# Minibinder variants against the Rossmann domain of ketol-acid reductoisomerase

The binder covers a patch of the target where a glycine- and proline-containing loop runs into a helix bearing both nonpolar and polar side chains, next to a serine and a glutamine at the start of another helix. The target is the N-terminal Rossmann domain of ketol-acid reductoisomerase (NADP(+)), or KARI, from Rubrobacter xylanophilus.

Target sequence: MARVYREGDIGNEIAQKRIAVLGFGSQGHAHALNLRDSGCEVTVGLYRGSASWPKAEEAGLRVAEIPETVRWAEVVMMLLPDERQPPVFREQVAPNLAEGNLMLFAHGFNVHFNQVSVPPEVDLGLVAPKGPGHVLRSLYEEGKGMPALFAVGRDATGQARDLVLSYAKGIGCARAGVLET

Starting minibinder, 73 residues: MTLEEIDRQAREMAKAWALDLVEDHDGNYTEDNVAAIIAEYAEYSGDPIYLAIFEKEFDRLRRKFLREYRRRQ

The predicted pose of the binder on its target:
């Protein structure tokens, strides 16, 4: 481990960005709520018939269909169930990413897999909290945080590292420490 | 910490990981996913007493939550 990044080491760039959180399961609800509570503009991207749709709205979050959410966003975090990620990314996410967007994943194997398919003009990163999403949320509410790993898979803009770290801060992980993997 | 506190912490973590497993795999998790979570908790806890409590409760809850998840679909 080279360096641990904590709150004072990381800027608030994420607060200036429109953020799509795709999915509202264990990780998805935690990311969306923690980012919203950190002052970020968040839309939860789901399919129209999802049982998560009314749950996200009841939590006070903006919800839209995945293609519209990605087109609206500058930062996109993929948190749909693992088996759904490849077809949804290929069909609904990748076509709607714009130059200079940041595409994020929470799993290391997904970063490797999708580095091949992510448009070259889009930044690619990983933010992987080291624990279950419900604990990520509950720690945030207590003023604490869950440590996370991060990586930059592609930096087309020159800004990817700062923004990936800022996202990890936005979900509360810098309170405990963010480590480059 | 007391044995009572160790028990409570391990059970709460088991619950959270069981929800994560079921929800974030849409009820279609594999045995490899289960093993990975147990291995991560073993590293986290660093203590065989915590791990033993965790494994038992995690196995119980992941099955319970899977049944509940499927019923609600």
């Amino acid at each position: 481990m080279a360096r641990v990044y904590r709150e004072g080491d990381i800027g608030n760039e994420i607060a200036q960005k429109r953020i799509a959180v795709l999915g509202f399961g264990s990780q998805g609800h935690a990311h969306a709520l923690n980012l919203r509570d950190s002052g970020c503009e968040v839309t939860v991207g789901l399919y129209r018939g999802s049982a998560s749709w009314p749950k996200a709205e009841e939590a006070g979050l903006r919800v839209a269909e995945i293609p519209e959410t990605v087109r609206w966003a500058e930062v996109v975090m993929m948190l749909l169930p693992d088996e759904r990620q490849p077809p949804v990314f290929r069909e609904q996410v990748a076509p709607n990413l714009a130059e200079g967007n940041l595409m994020l994943f929470a799993h290391g194997f997904n970063v490797h897999f999708n580095q091949v398919s992510v448009p070259p003009e889009v930044d690619l990163g990983l933010v992987a909290p080291k624990g279950p999403g419900h604990v990520l949320r509950s720690l945030y509410e207590e003023g604490k945080g869950m440590p996370a790993l991060f990586a930059v898979g592609r930096d087309a803009t020159g800004q990817a590292r700062d923004l990936v770290l800022s996202y990890a801060k936005g979900i509360g992980c810098a309170r405990a420490g963010v480590l480059e993997t | 910490m007391t044995l009572e506190e160790i028990d409570r912490q391990a059970r709460e973590m088991a619950k959270a990981w069981a929800l994560d497993l079921v929800e974030d795999h849409d009820g279609n998790y594999t045995e490899d996913n289960v093993a990975a979570i147990i291995a991560e908790y073993a590293e986290y806890s660093g203590d065989p007493i915590y791990l033993a409590i965790f494994e038992k409760e995690f196995d119980r809850l992941r099955r319970k939550f899977l049944r509940e998840y499927r019923r609600r679909q």

All structures and outcomes here come from computation, and none from measurement. Each step makes one or two replacements in the template, the best design so far. Target residues are always labelled as such, and all others belong to the binder.

1. In silico, A16W with D20W should sharply lower affinity for the target. In the template's first helix, A16 and D20 both rest against target P132, and D20 hydrogen-bonds to target S26 and the backbone of target G133. The variant has no reliable placement. Two bulky rings plausibly crowd this site, though their effects cannot be separated.

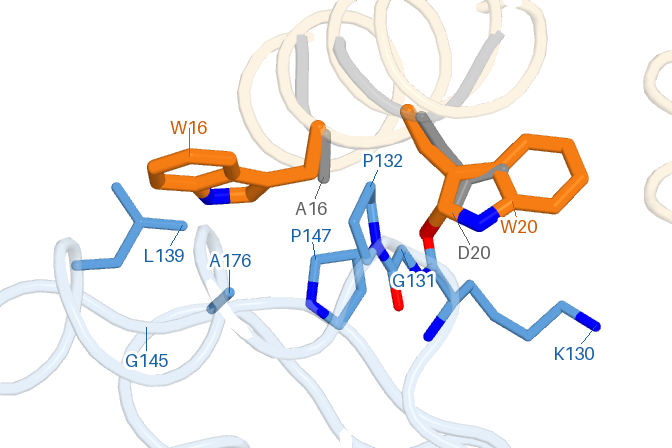
A16W and D20W near target K130, P132 and L139, with old side chains gray, new ones orange and target residues blue. The close-ups each come from a single predicted structure, whose polar contacts are dashed; the text follows the consensus of the predictions, so the two can differ.

2. Flagging W17Y with D20Q: predicted to be far looser than the template. W17 originally lies against target G131 and P132, while D20 offers a carboxylate to nearby hydrogen-bond donors. Losing that charge may matter, but the modelled complex is too uncertain to implicate either replacement.

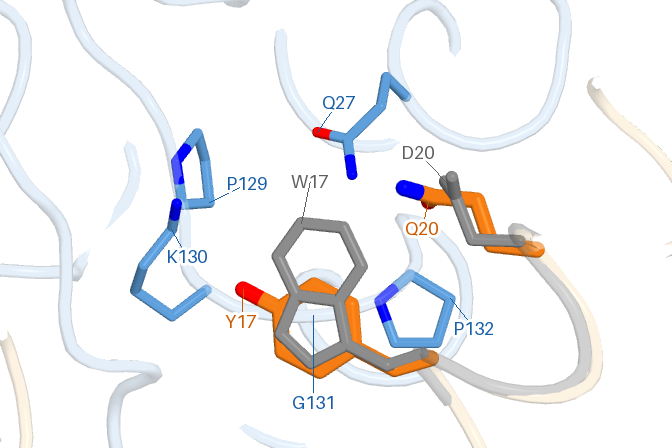
W17Y and D20Q with target Q27, G131 and P132.

3. The M13Y variant is assessed here, and its computed binding is weaker than the template's. Tyrosine meets target P132 as methionine does, but contacts rearrange further along the helix. D20 leaves target P132 and trades its hydrogen bond to target S26 for one involving backbone, suggesting that the ring disturbs the fit of this template.

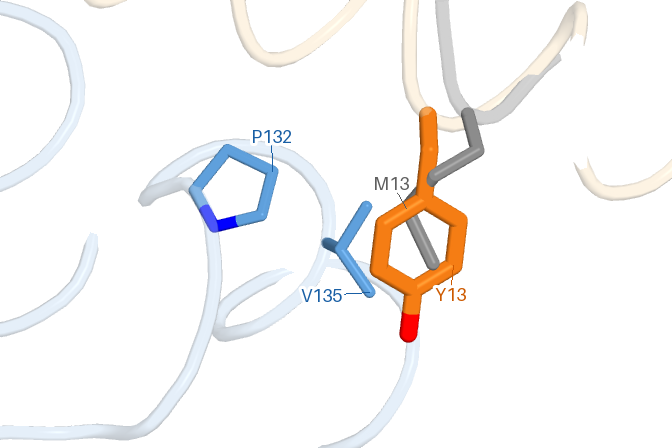
M13Y beside target P132 and V135.

4. For the E43D variant, we'd expect binding on par with the template's. In the second helix, E43 has no lasting partner, whereas aspartate forms a salt bridge with target K130. That gain may be offset as M13, H25 and D26 lose contact with target P132, D82 and P81, respectively. The template stays.

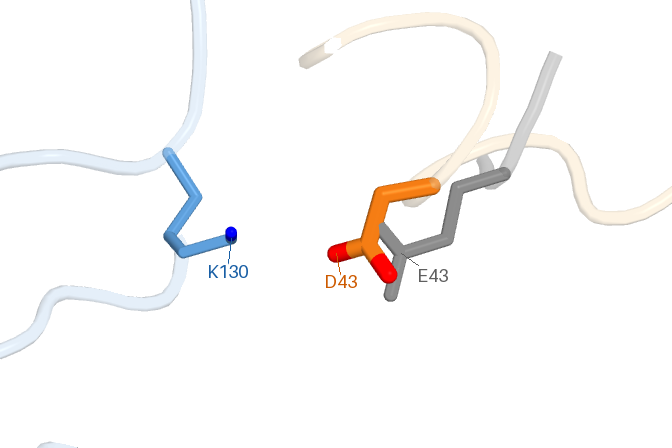
E43D with target K130.

5. Basically, E12R pushes predicted binding downward. E12, in the first helix, makes no consistent target contact, and the arginine variant cannot be placed with confidence. The contacts therefore leave this loss unexplained.

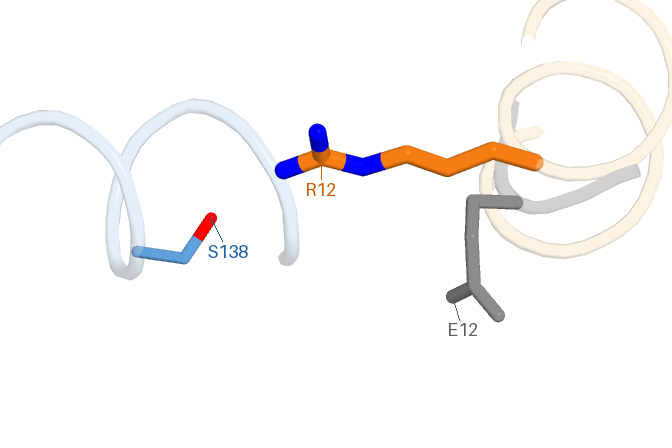
E12R with target S138.

6. Relative to the template, A16G is predicted to bind slightly better. Alanine sits against target P132, while glycine only grazes target P132, H134 and V135. The binder shifts: D20 gains a hydrogen bond to the backbone of target H134, and D24 gains one to target S26 while leaving target Q27. E23 also loses its bond to the backbone of target S26. Removing the methyl group may let the helix settle more comfortably. A16G is carried forward.

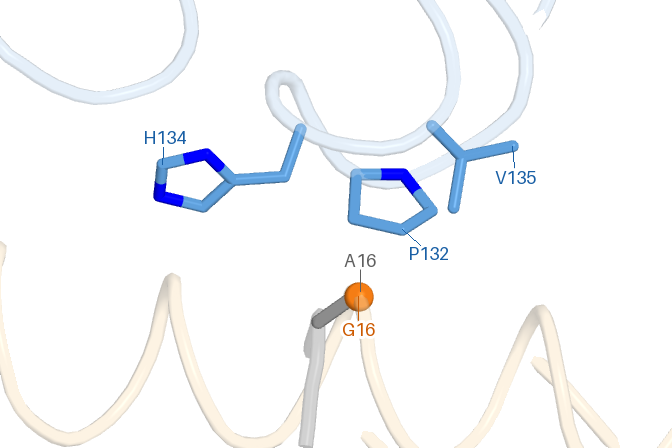
A16G facing target P132, H134 and V135.

7. In silico, E12R with D20E should greatly raise affinity. Where E12 merely brushes target V135, arginine lies along target V135 and L139, hydrogen-bonds to target S138 and forms a salt bridge with target E142. Its long stem and positive tip seem well matched to this surface. E20 keeps the contacts with target S26, P132 and G133, but loses the backbone bond to target H134. Since E12R alone fares worse in step 5, it may depend on G16, E20 or both. Both replacements enter the template.

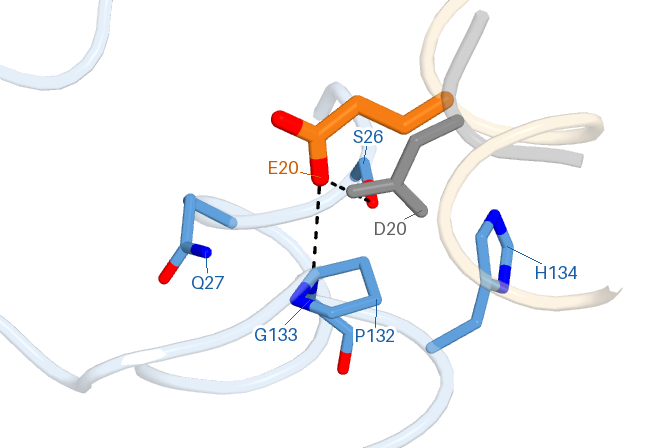
D20E among target S26, Q27, P132, G133 and H134.

8. Flagging M13Y with E43D: modelled as tighter than the template. Methionine touches target P132 and V135, and tyrosine extends that coverage to target G131 and M146. D43 only skims target K130. The broader packing is a plausible cause, and the contrast with step 3 may reflect the intervening changes, but neither replacement is isolated on this template. Both are kept.

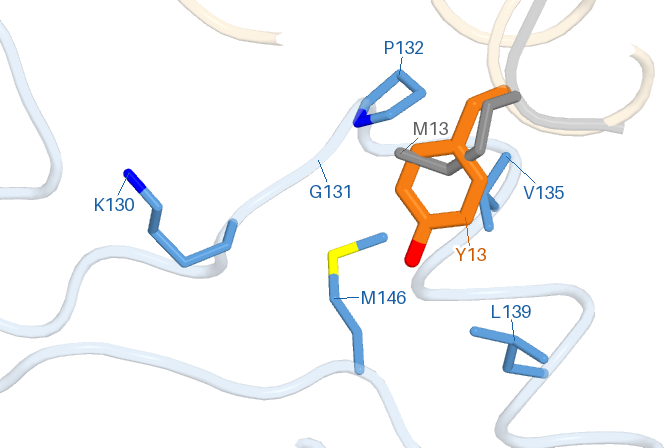
M13Y with target G131, P132, V135 and M146.

9. Assessed next is R12T with W17L, whose predicted binding is far weaker than the template's. No dependable bound arrangement emerges. Threonine is probably too short to reach target E142 as arginine does, and leucine lacks the flat ring that covers target G131 and P132. Either could contribute.

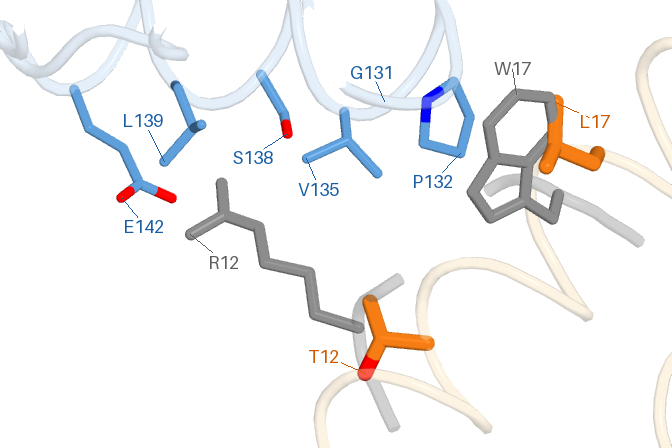
R12T and W17L with target G131, P132, S138 and E142.

10. For the G16V variant, we'd expect binding to be much weaker than the template's. Glycine lightly touches target P132, H134 and V135, and with valine the binder finds no convincing position. Together with steps 1 and 6, this suggests there is very little room for a side chain here.

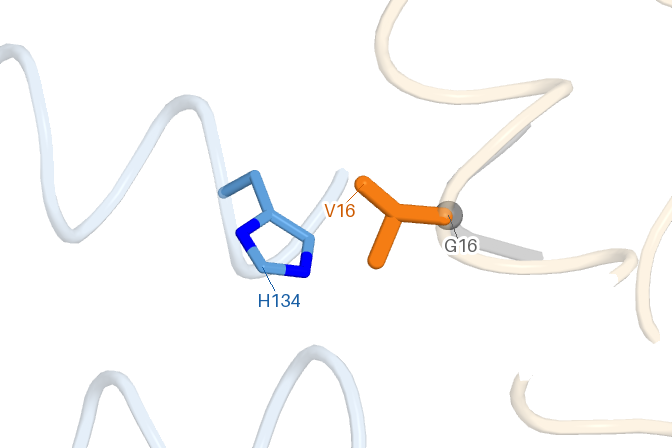
G16V with target H134.

11. Basically, Y50A pushes computed binding upward. Position 50 lies in the third helix, and neither tyrosine nor alanine has a steady contact with the target, so the interface offers no explanation. Y50A joins the template.

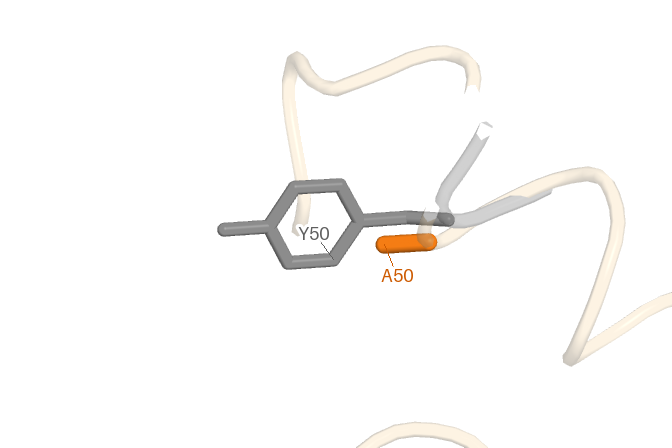
Y50A, with no target residue close enough to be drawn.

12. Relative to the template, R12M is expected to bind worse. Methionine preserves the packing against target V135 and L139 but gives up the hydrogen bond to target S138 and the salt bridge with target E142. Elsewhere, R8 approaches the like-charged target K144, and D24 loses its bond to the backbone of target S26. A nonpolar chain appears to do only part of arginine's job.

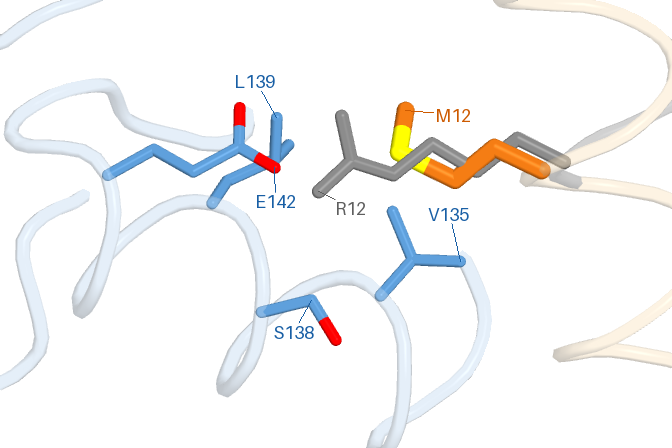
R12M beside target V135, S138, L139 and E142.

13. In silico, R12A should lower affinity substantially. Alanine retains only a glancing contact with target V135, losing arginine's packing as well as its polar bonds. E20 gains contact with target Q27, while E23 lets go of target H134. The larger drop than with methionine suggests that the nonpolar stem matters too.

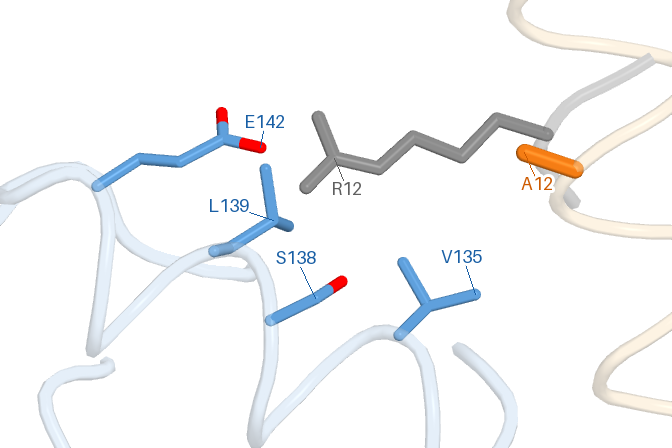
R12A beside target V135, S138, L139 and E142.

14. Flagging R12I with W17Y: predicted to be much looser than the template. Of arginine's partners, isoleucine keeps only target V135, whereas tyrosine covers target G131 and P132 as tryptophan does. The contacts point toward position 12, although this pair alone cannot establish that.

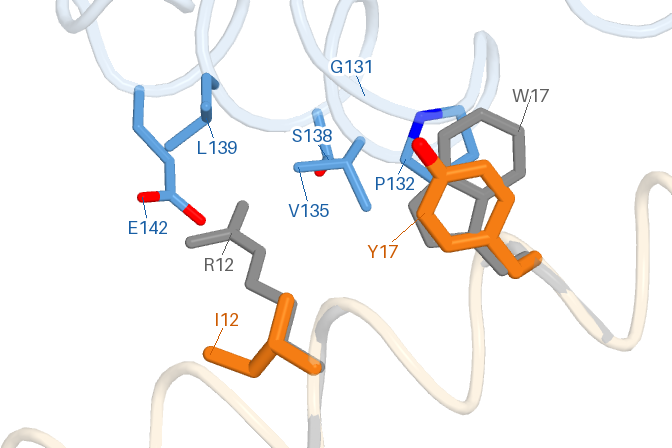
R12I and W17Y with target G131, P132, V135 and E142.

15. The variant assessed here combines W17F and D24K, and its modelled binding is far weaker than the template's. Phenylalanine stays on target G131 and P132. Lysine abandons aspartate's hydrogen bond to the backbone of target S26 and lies against target D82 and H107. Meanwhile Y13 loses target M146, and E23 loses target H134. An acid probably suits the start of a target helix better, since backbone NH groups are typically exposed there, but W17F may share responsibility.

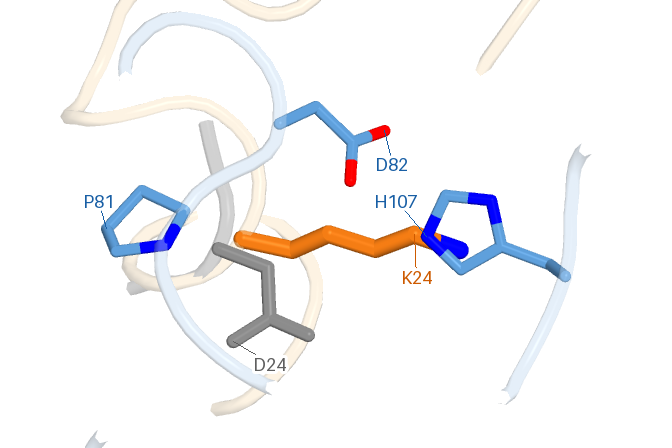
D24K with target P81, D82 and H107.

16. For R12I with I49V, we'd expect weaker binding than the template's. I12 scarcely reaches target V135, and arginine's other contacts disappear. Position 49, in the third helix, has no stable target contact either way. The loss of arginine is the likelier cause, though the contacts do not explain why the drop is smaller than in step 14.

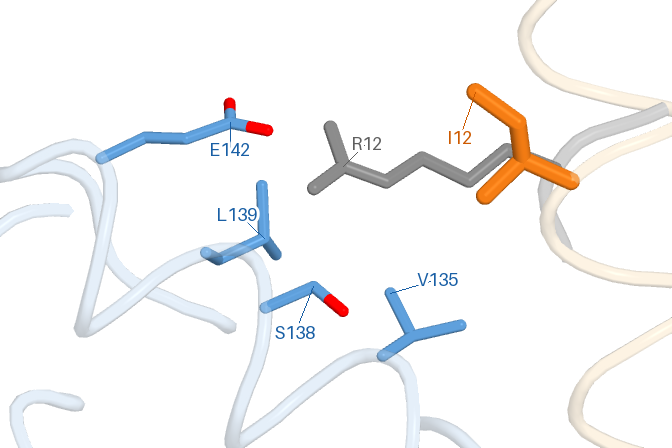
R12I beside target V135, S138, L139 and E142.

17. Basically, Y13F with D47N pushes predicted binding downward. Phenylalanine keeps tyrosine's contacts with target P132, V135 and M146 and adds target G131, while loop position 47 has no regular partner before or after. D24 loses its bond to the backbone of target S26, but it is unclear whether the missing hydroxyl or the missing charge lies behind the result.

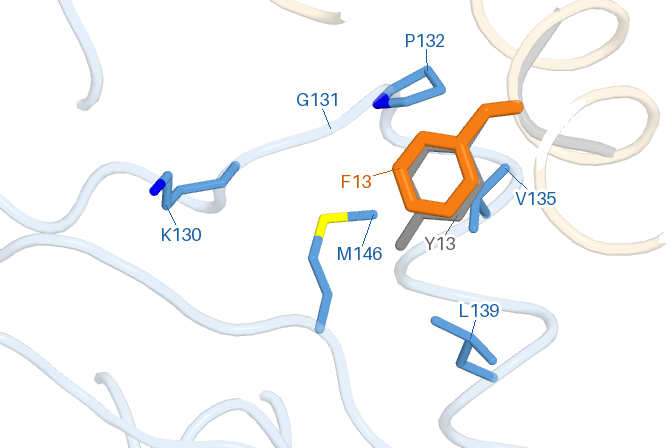
Y13F with target G131, P132, V135 and M146.

18. Relative to the template, L19T with D24Y is computed to bind far worse. Threonine still touches target H134, as leucine does. Tyrosine leaves the backbone of target S26 to rest on target P81 and D82 and hydrogen-bond to target D82 and Q85, while E23 loses target H134. As in step 15, contacts around target D82 seem a poor exchange, though L19T may also cost something.

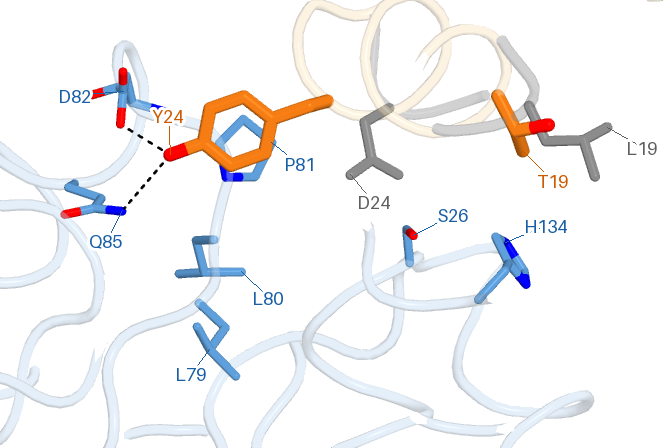
L19T and D24Y with target S26, P81, D82, Q85 and H134.

19. In silico, W17Y should leave affinity about the same. Either aromatic ring covers target G131 and P132, which suggests that the losses in steps 2 and 14 owe more to D20Q and R12I. The template keeps W17.

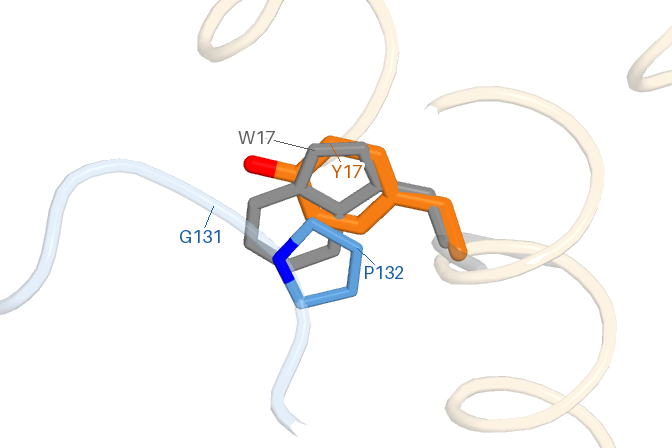
W17Y against target G131 and P132.

The best design of the series is the template from step 11, carrying E12R, M13Y, A16G, D20E, E43D and Y50A. It is predicted to bind far better than the start, with a confidently modelled interface.

Final sequence: MTLEEIDRQARRYAKGWALELVEDHDGNYTEDNVAAIIAEYADYSGDPIALAIFEKEFDRLRRKFLREYRRRQ

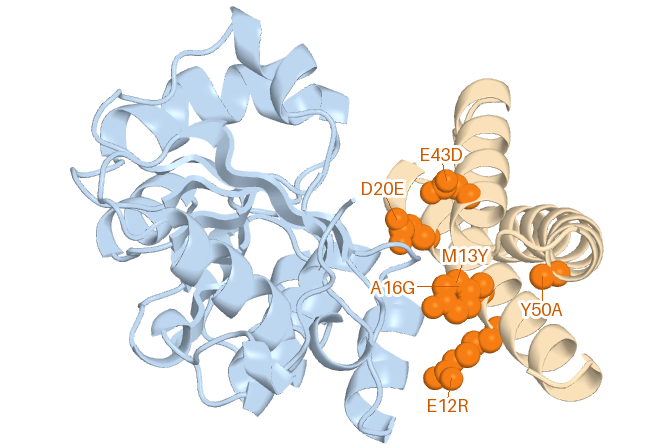
The final complex, with the target pale blue, the binder pale orange and side chains that differ from the start as orange spheres.

The predictions favor a binder whose first helix carries most of the interface. Position 12 does best with arginine, spanning target V135 and L139 to reach target S138 and E142, at least when G16 and E20 are present. Around target P132, they favor glycine at 16, tryptophan or tyrosine at 17, and tyrosine at 13, whose advantage appears only alongside D43 in a later template. Further along, the preferred design has acids: E20 bonding to target S26 and G133, E23 to target H134, and D24 to the backbone of target S26.

L19 on target H134, E40 paired with target K130 and Y44 on target P147 complete the modelled interface, though none is varied alone. Alanine is favored at 50 for reasons the contacts do not show. The predictions argue against bulk at 16 and against shorter or uncharged substitutes for R12. On the weaker evidence of paired replacements, they also disfavor giving up the acids at 20 and 24.